# Designing a nanobody against the ATP synthase epsilon chain

The target is the ATP synthase epsilon chain from Hyphomicrobiales.

Target sequence: MATVPLELVAPERLLFSGDVASVILPSVAGEMQVMPGHAPVIAVLEPGIITIDSGAGSSQRLFVRGGLAEIRPDNISILADYAVPVAELSPEVLDVEITSVETLVASATSDAGRMAASTRLMRLTELRMQVLR

Starting nanobody sequence: QVQLVETGGGLVQAGGSLRLSCAASGSTSSIRGMGWFRQAPGKEREFVATILFISGNTYYADSVKGRFTISRDNGKNMVYLQMHSLKPEDTAIYYCAAWRVLIDNFDENVDYWGQGTQVTVSS

Backbone model:
């Protein structure tokens, strides 16, 4: 199975370093799947879930607040503003993020900005319902 | 399979310095980080330092921050631990470790271990 090295870091925290079969990113341009050999691109991340598939039947899910993914055919580097494994998420953490995005919706000055913020809010609300369970 | 060989251990006076080296050989293309652990007599093995291969980022145990520096030989599979201001508490067997997958719980998922090299700090 083809793999590509991935490093995902946040300030003072290593979330993942290793070879992966694919990674799914919450890009501002929409959810994207990155596989070995993907064309070079820089993706801006919005709040959501990164899903890492190691190719051995295991996957890891990480919440990110935002960040930047530098994608190259031979490696993927992700610098997150804030990231934690989904297993460490709490309703309190997500409520802080939801409140922040609610402010963005209320203060948006363009239809595109409001729609993007509303989409983030919907995704965070869905995740919070999962964590509450 | 990967083989890790440590060198550079020995006896040193408190306040002194040592540099440990670790060479990795074999099927090394999947290694994504290398680092060091240590084990003093009667204690559990504890994390000391690691370096990530893609970014070059380094991570240290609190007990060694500011005194120890981990480095890598320019894209090679040779890693060094430069130890300064050594204390008797640093006396231990130092083991080289390699990971194919790293997370910030470095004690877990070590894929390969070296045989260890003794560091003894006398007062």
């Amino acid at each position: 199975m083809a793999t590509v090295p991935l490093e995902l870091v946040a300030p003072e925290r290593l979330l993942f370093s290793g070879d992966v079969a694919s990674v799914i990113l919450p890009s501002v341009a929409g959810e994207m799947q990155v596989m070995p050999g993907h064309a070079p691109v820089i993706a801006v991340l919005e709040p959501g879930i990164i899903t890492i598939d190691s190719g051995a039947g295991s996957s890891q899910r990480l919440f990110v607040r935002g960040g930047l993914a530098e994608i190259r055919p031979d490696n993927i580097s992700i610098l997150a503003d804030y990231a934690v494994p989904v297993a460490e998420l709490s309703p309190e953490v997500l409520d802080v993020e939801i409140t922040s995005v609610e402010t963005l919706v209320a203060s948006a000055t363009s239809d595109a900005g409001r729609m993007a913020a509303s989409t983030r809010l919907m995704r965070l609300t869905e995740l919070r319902m999962q964590v509450l369970r | 399979q990967v083989q890790l060989v440590e060198t550079g251990g020995g006896l040193v006076q408190a306040g002194g310095s040592l540099r440990l080296s670790c060479a990795a050989s074999g099927s090394t293309s999947s290694i994504r980080g290398m680092g060091w652990f240590r084990q003093a007599p009667g204690k559990e093995r504890e994390f000391v330092a690691t370096i990530l291969f893609i970014s070059g980022n380094t991570y240290y145990a609190d007990s060694v921050k500011g005194r120890f520096t981990i480095s890598r030989d320019n894209g090679k599979n040779m890693v060094y631990l430069q130890m300064h201001s050594l204390k008797p508490e640093d006396t231990a067997i130092y083991y080289c470790a390699a990971w194919r997958v790293l997370i910030d719980n470095f004690d877990e998922n070590v894929d390969y271990w070296g045989q260890g090299t003794q560091v003894t700090v006398s007062s």

All structures and binding effects described here are computed predictions, and none has been tested by experiment.

## CDR3 along the target's strand

The first mutant is Asp104Gln, with residues numbered sequentially along each chain. In the binder's CDR3, Asp104 rests against target Arg13 and Leu14, forming a salt bridge with the arginine and a backbone hydrogen bond with the leucine. The mutation is predicted to diminish binding, so the starting sequence remains the working design. The mutant cannot be placed reliably on the target, but a likely cause is that neutral glutamine cannot keep the salt bridge.

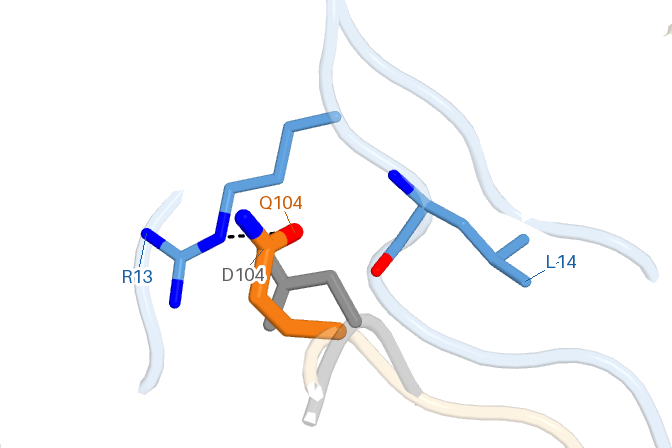
Asp104Gln beside target Arg13 and Leu14, with the old side chain in gray, the new one in orange and target residues in blue. The close-ups each come from a single predicted structure, whose polar contacts are dashed; the discussion ignores those that don't recur across predictions.

Leu102Val shortens a CDR3 residue that touches target Ser17 and shares a backbone hydrogen bond with it. Predicted affinity is higher, and the mutation enters the working design. Val102 keeps the hydrogen bond but packs against target Leu14 instead. Binder Asp104 gains another hydrogen bond to the Leu14 backbone, and binder Ile54 now reaches target Ser17 and Gly18. Meanwhile, binder Arg32 loses its packing with target Pro5, and binder Leu52 and Ile54 lose theirs with target Glu7. The compact valine, which suits extended backbones, may let the loop settle better along the strand.

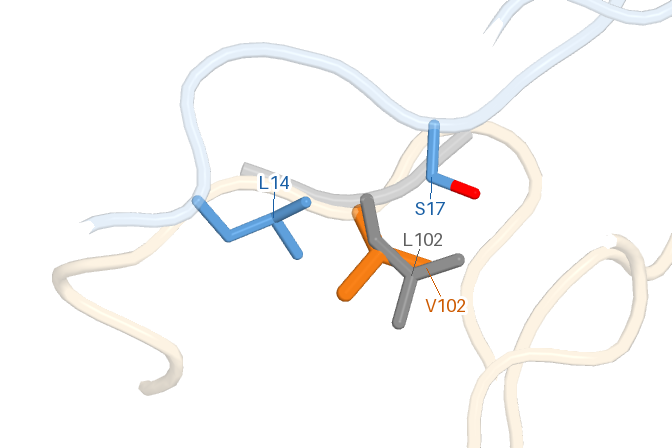
Leu102Val with target Leu14 and Ser17.

## CDR1 and CDR2

Arg32Gly removes a CDR1 side chain that lies against target Gly18 and Asp19 and forms a salt bridge with the latter. Predicted binding is much weaker, and Arg32 stays. No dependable binding pose emerges; losing both the charge pair and the packing is the probable reason.

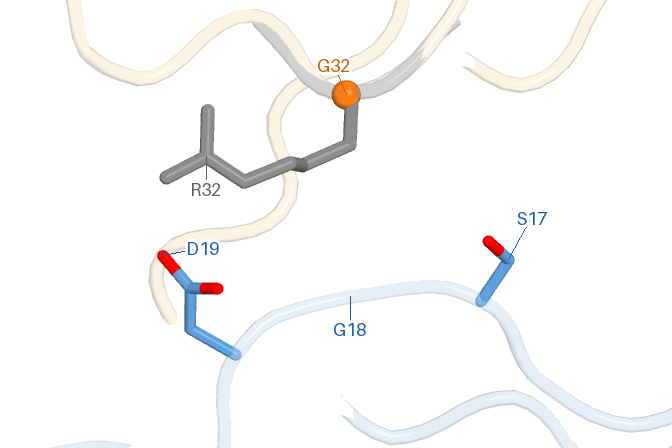
Arg32Gly laid onto the earlier design's pose, with target Ser17, Gly18 and Asp19.

Phe53Leu changes a CDR2 residue that has no consistent contact with the target. It is expected to reduce affinity sharply and is set aside. The mutant's placement is uncertain, and contacts do not explain the loss. The ring may help shape the loop that presents binder Leu52 and Ile54.

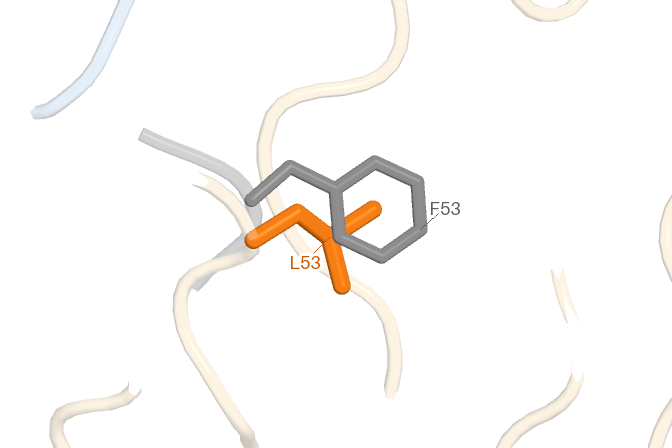
Phe53Leu, with no target residue near enough to draw.

## Around target Leu14 and Ser17

In CDR3, Phe106Leu replaces a ring that only grazes target Leu14. Predicted affinity is far lower, so the working design keeps Phe106. The resulting complex is poorly defined. Such a light contact hardly accounts for the effect, which may instead reflect a role in supporting the loop.

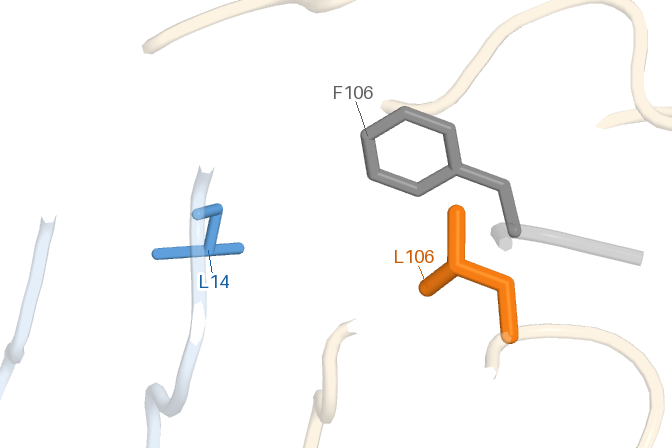
Phe106Leu with target Leu14.

Leu52Tyr puts an aromatic ring where a CDR2 leucine meets target Leu14. This is predicted to diminish binding greatly, and Leu52 is retained. The new contacts cannot be established, but tyrosine is longer and more polar than leucine and may fit this hydrophobic spot badly.

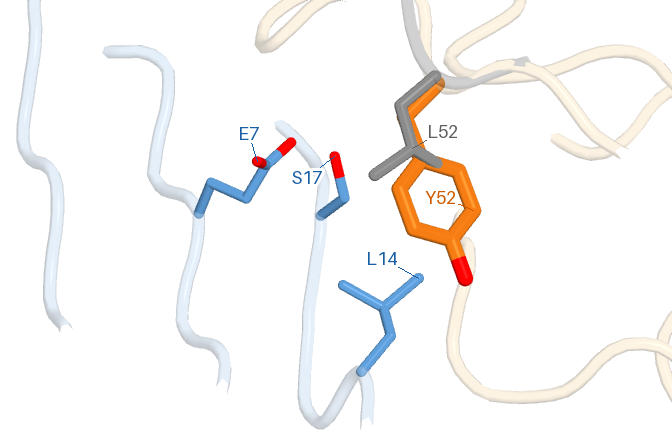
Leu52Tyr superimposed on the earlier design's pose, with target Glu7, Leu14 and Ser17.

Arg100Gly strips the side chain from a CDR3 residue in faint contact with target Ser17 and Gly18. Predicted binding is weaker, and the mutation is dropped. With no clear pose, the cause is uncertain, though glycine could loosen the backbone leading into binder Val101 and Val102.

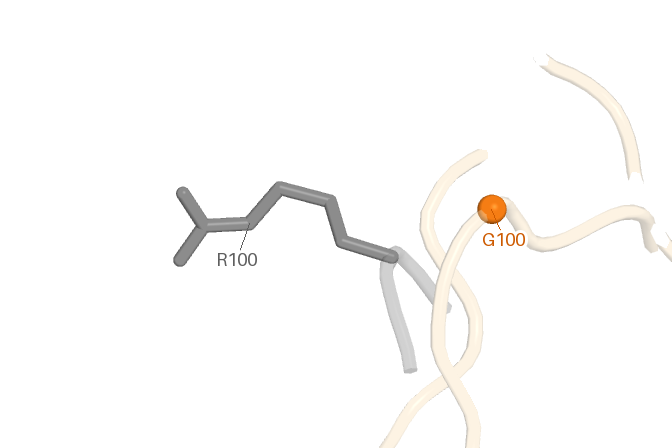
Arg100Gly, with no target residue within drawing distance.

Val102Ile adds one carbon to the binder side chain that sits against target Leu14 while its backbone bonds to Ser17. The mutation is expected to reduce affinity greatly, so Val102 remains. The mutant has no trustworthy pose. Since valine outperforms both leucine and isoleucine, small size seems to matter here: isoleucine branches next to the backbone just as valine does, and that alone is not enough.

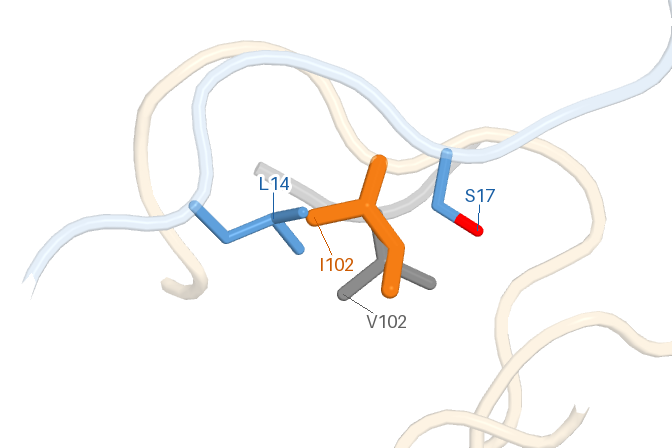
Val102Ile alongside target Leu14 and Ser17.

## The CDR2 face

Ile54Ser puts a small polar residue in place of one that contacts target Pro5, Ser17 and Gly18. Predicted affinity is much lower, and Ile54 is kept. Although the new arrangement is unresolved, serine probably lacks the nonpolar bulk to span these residues.

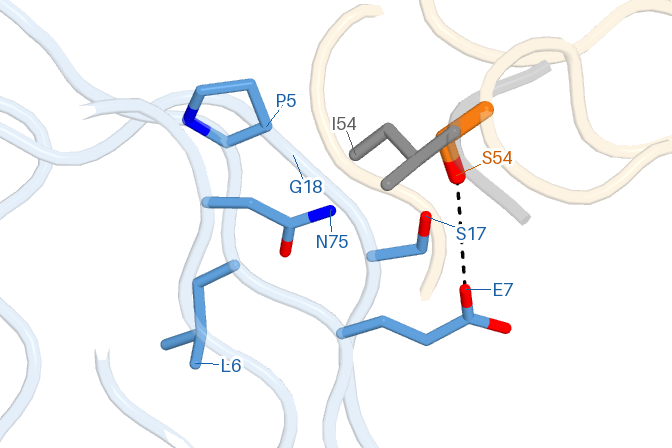
Ile54Ser among target residues including Pro5, Glu7, Ser17 and Gly18.

Tyr59Phe removes the hydroxyl from a binder residue that leans on target Leu14. Predicted binding is far weaker, leaving the working design unchanged. No reliable pose is found, and Tyr59 shows no hydrogen bond to the target, so the contacts leave this result unexplained. The hydroxyl might help hold the ring in position.

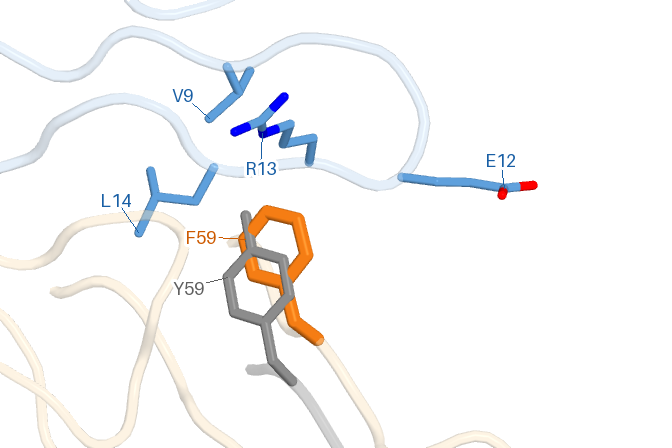
Tyr59Phe with target Val9, Glu12, Arg13 and Leu14.

## The base and middle of CDR3

Trp99Tyr exchanges one aromatic residue for another at a binder position with no persistent target contact. It is predicted to boost binding greatly and joins Leu102Val in the working design. Tyr99 makes no lasting contact either, but binder Ile54 regains its packing against target Glu7. The benefit appears indirect, perhaps because the smaller ring changes how the loops sit together.

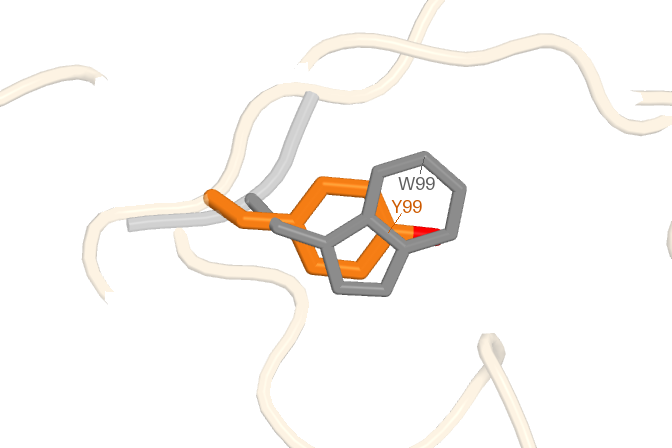
Trp99Tyr, with no target residue close enough to show.

Ile103Phe enlarges the binder side chain that rests on target Leu15. Predicted affinity is far lower, and the mutation is not carried forward. The binding geometry becomes uncertain; a rigid ring may be too bulky for this place along the strand.

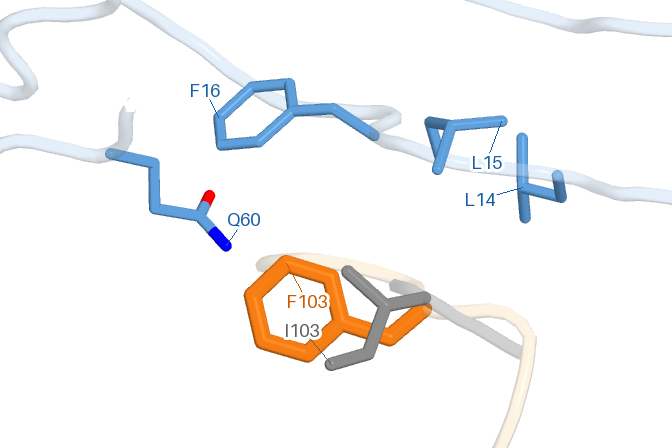
Ile103Phe with target Leu14, Leu15, Phe16 and Gln60.

Asp104Asn neutralizes the binder residue that pairs with target Arg13 and hydrogen-bonds to the Leu14 backbone. It is expected to reduce affinity severely, so Asp104 stays. The mutant adopts no convincing pose. Asparagine is nearly the same size as aspartate, so this result and the glutamine mutant together suggest that the negative charge matters.

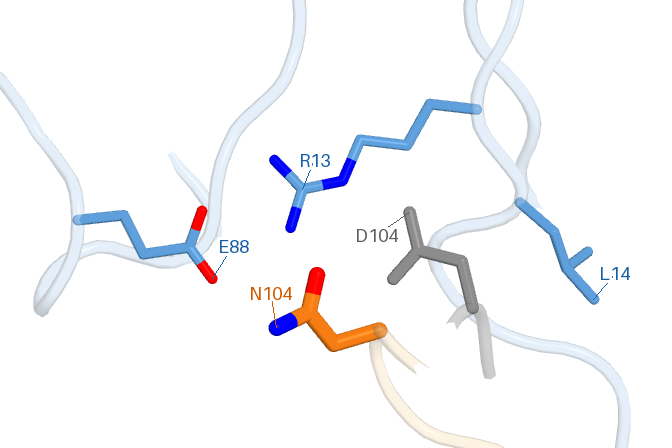
Asp104Asn laid onto the earlier design's pose, with target Arg13, Leu14 and Glu88.

## Facing target Arg13 to Leu15

Tyr59Lys replaces the CDR2 ring touching target Leu14 with a flexible, positively charged chain. Predicted binding is much weaker, and tyrosine is retained. Where the lysine would sit is unclear. Since phenylalanine also fares badly, the position may need the ring and hydroxyl together.

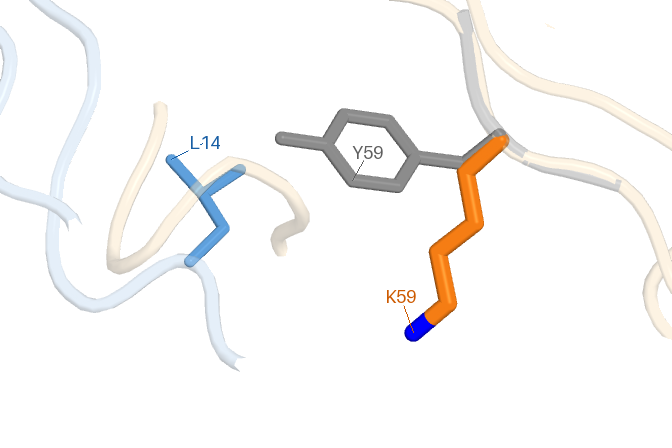
Tyr59Lys superimposed on the earlier design's pose, with target Leu14.

Asp104Arg reverses the charge of the binder residue that engages target Arg13 and Leu14. This is predicted to diminish binding sharply, and the working design again keeps Asp104. No well-defined complex results. Repulsion from Arg13 may contribute, but what all three substitutions share is the loss of the carboxylate.

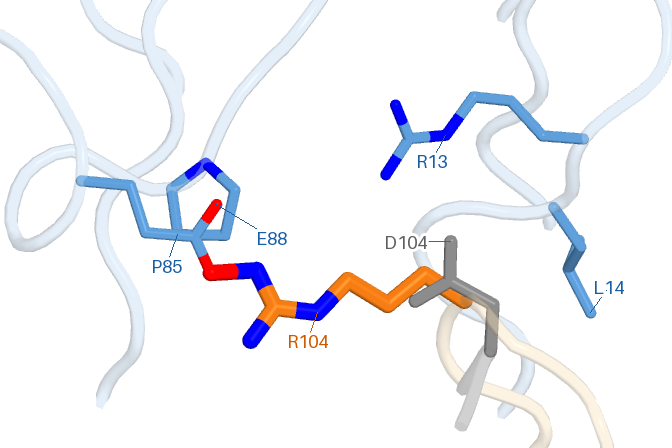
Asp104Arg with target Arg13, Leu14, Pro85 and Glu88.

Ile103Thr makes the binder side chain against target Leu15 smaller and more polar. It is expected to enhance affinity and is adopted. Thr103 still touches Leu15, so the contacts do not explain the gain. Given the phenylalanine result, a compact side chain may simply fit more easily here.

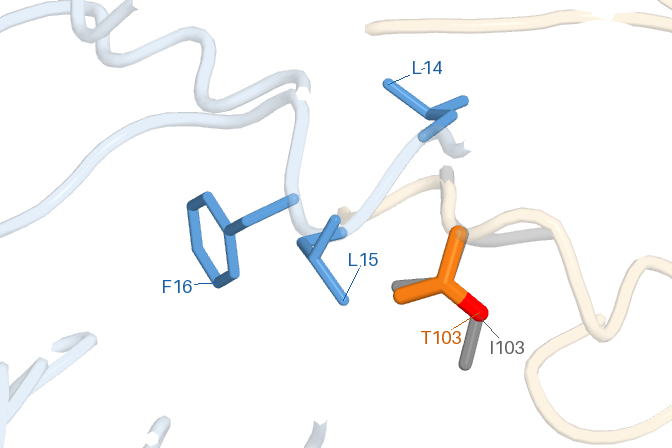
Ile103Thr with target Leu14, Leu15 and Phe16.

## The whole interface

The best design overall is Trp99Tyr + Leu102Val + Ile103Thr. Its interface is modelled with confidence, and its predicted binding is far stronger than that of the starting nanobody.

Final sequence: QVQLVETGGGLVQAGGSLRLSCAASGSTSSIRGMGWFRQAPGKEREFVATILFISGNTYYADSVKGRFTISRDNGKNMVYLQMHSLKPEDTAIYYCAAYRVVTDNFDENVDYWGQGTQVTVSS

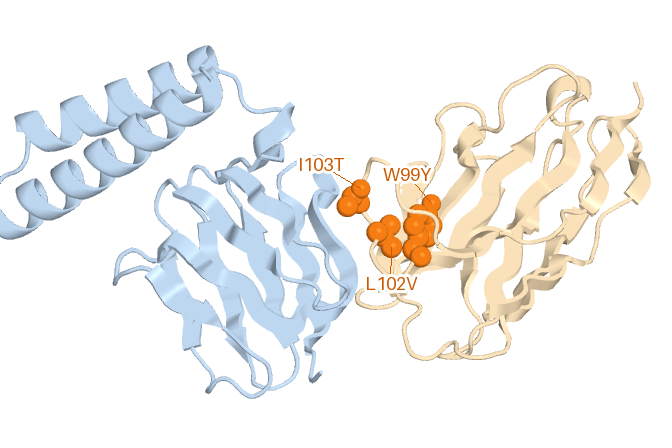
The final complex, with the target in pale blue, the binder in pale orange and side chains that differ from the start as orange spheres.

The predictions favor a binder that surrounds target Leu14 with closely fitted side chains: leucine at 52, tyrosine at 59 and valine at 102. They also favor two salt bridges, from binder Asp104 to target Arg13 and from binder Arg32 to target Asp19. CDR3 follows the target's strand through backbone hydrogen bonds at 102 and 104, with compact Val101 and Thr103 against target Phe16 and Leu15. In CDR2, nonpolar Ile54 covers target Pro5, Glu7 and Gly18, while Ser55 hydrogen-bonds to Glu7.

The changes to avoid, by these predictions, are removing either salt bridge, adding bulk at binder positions 52, 102 or 103, making 54 small and polar, and losing the hydroxyl at 59. Binder positions with little or no target contact matter too, and there the predictions favor Phe53, Tyr99, Arg100 and Phe106.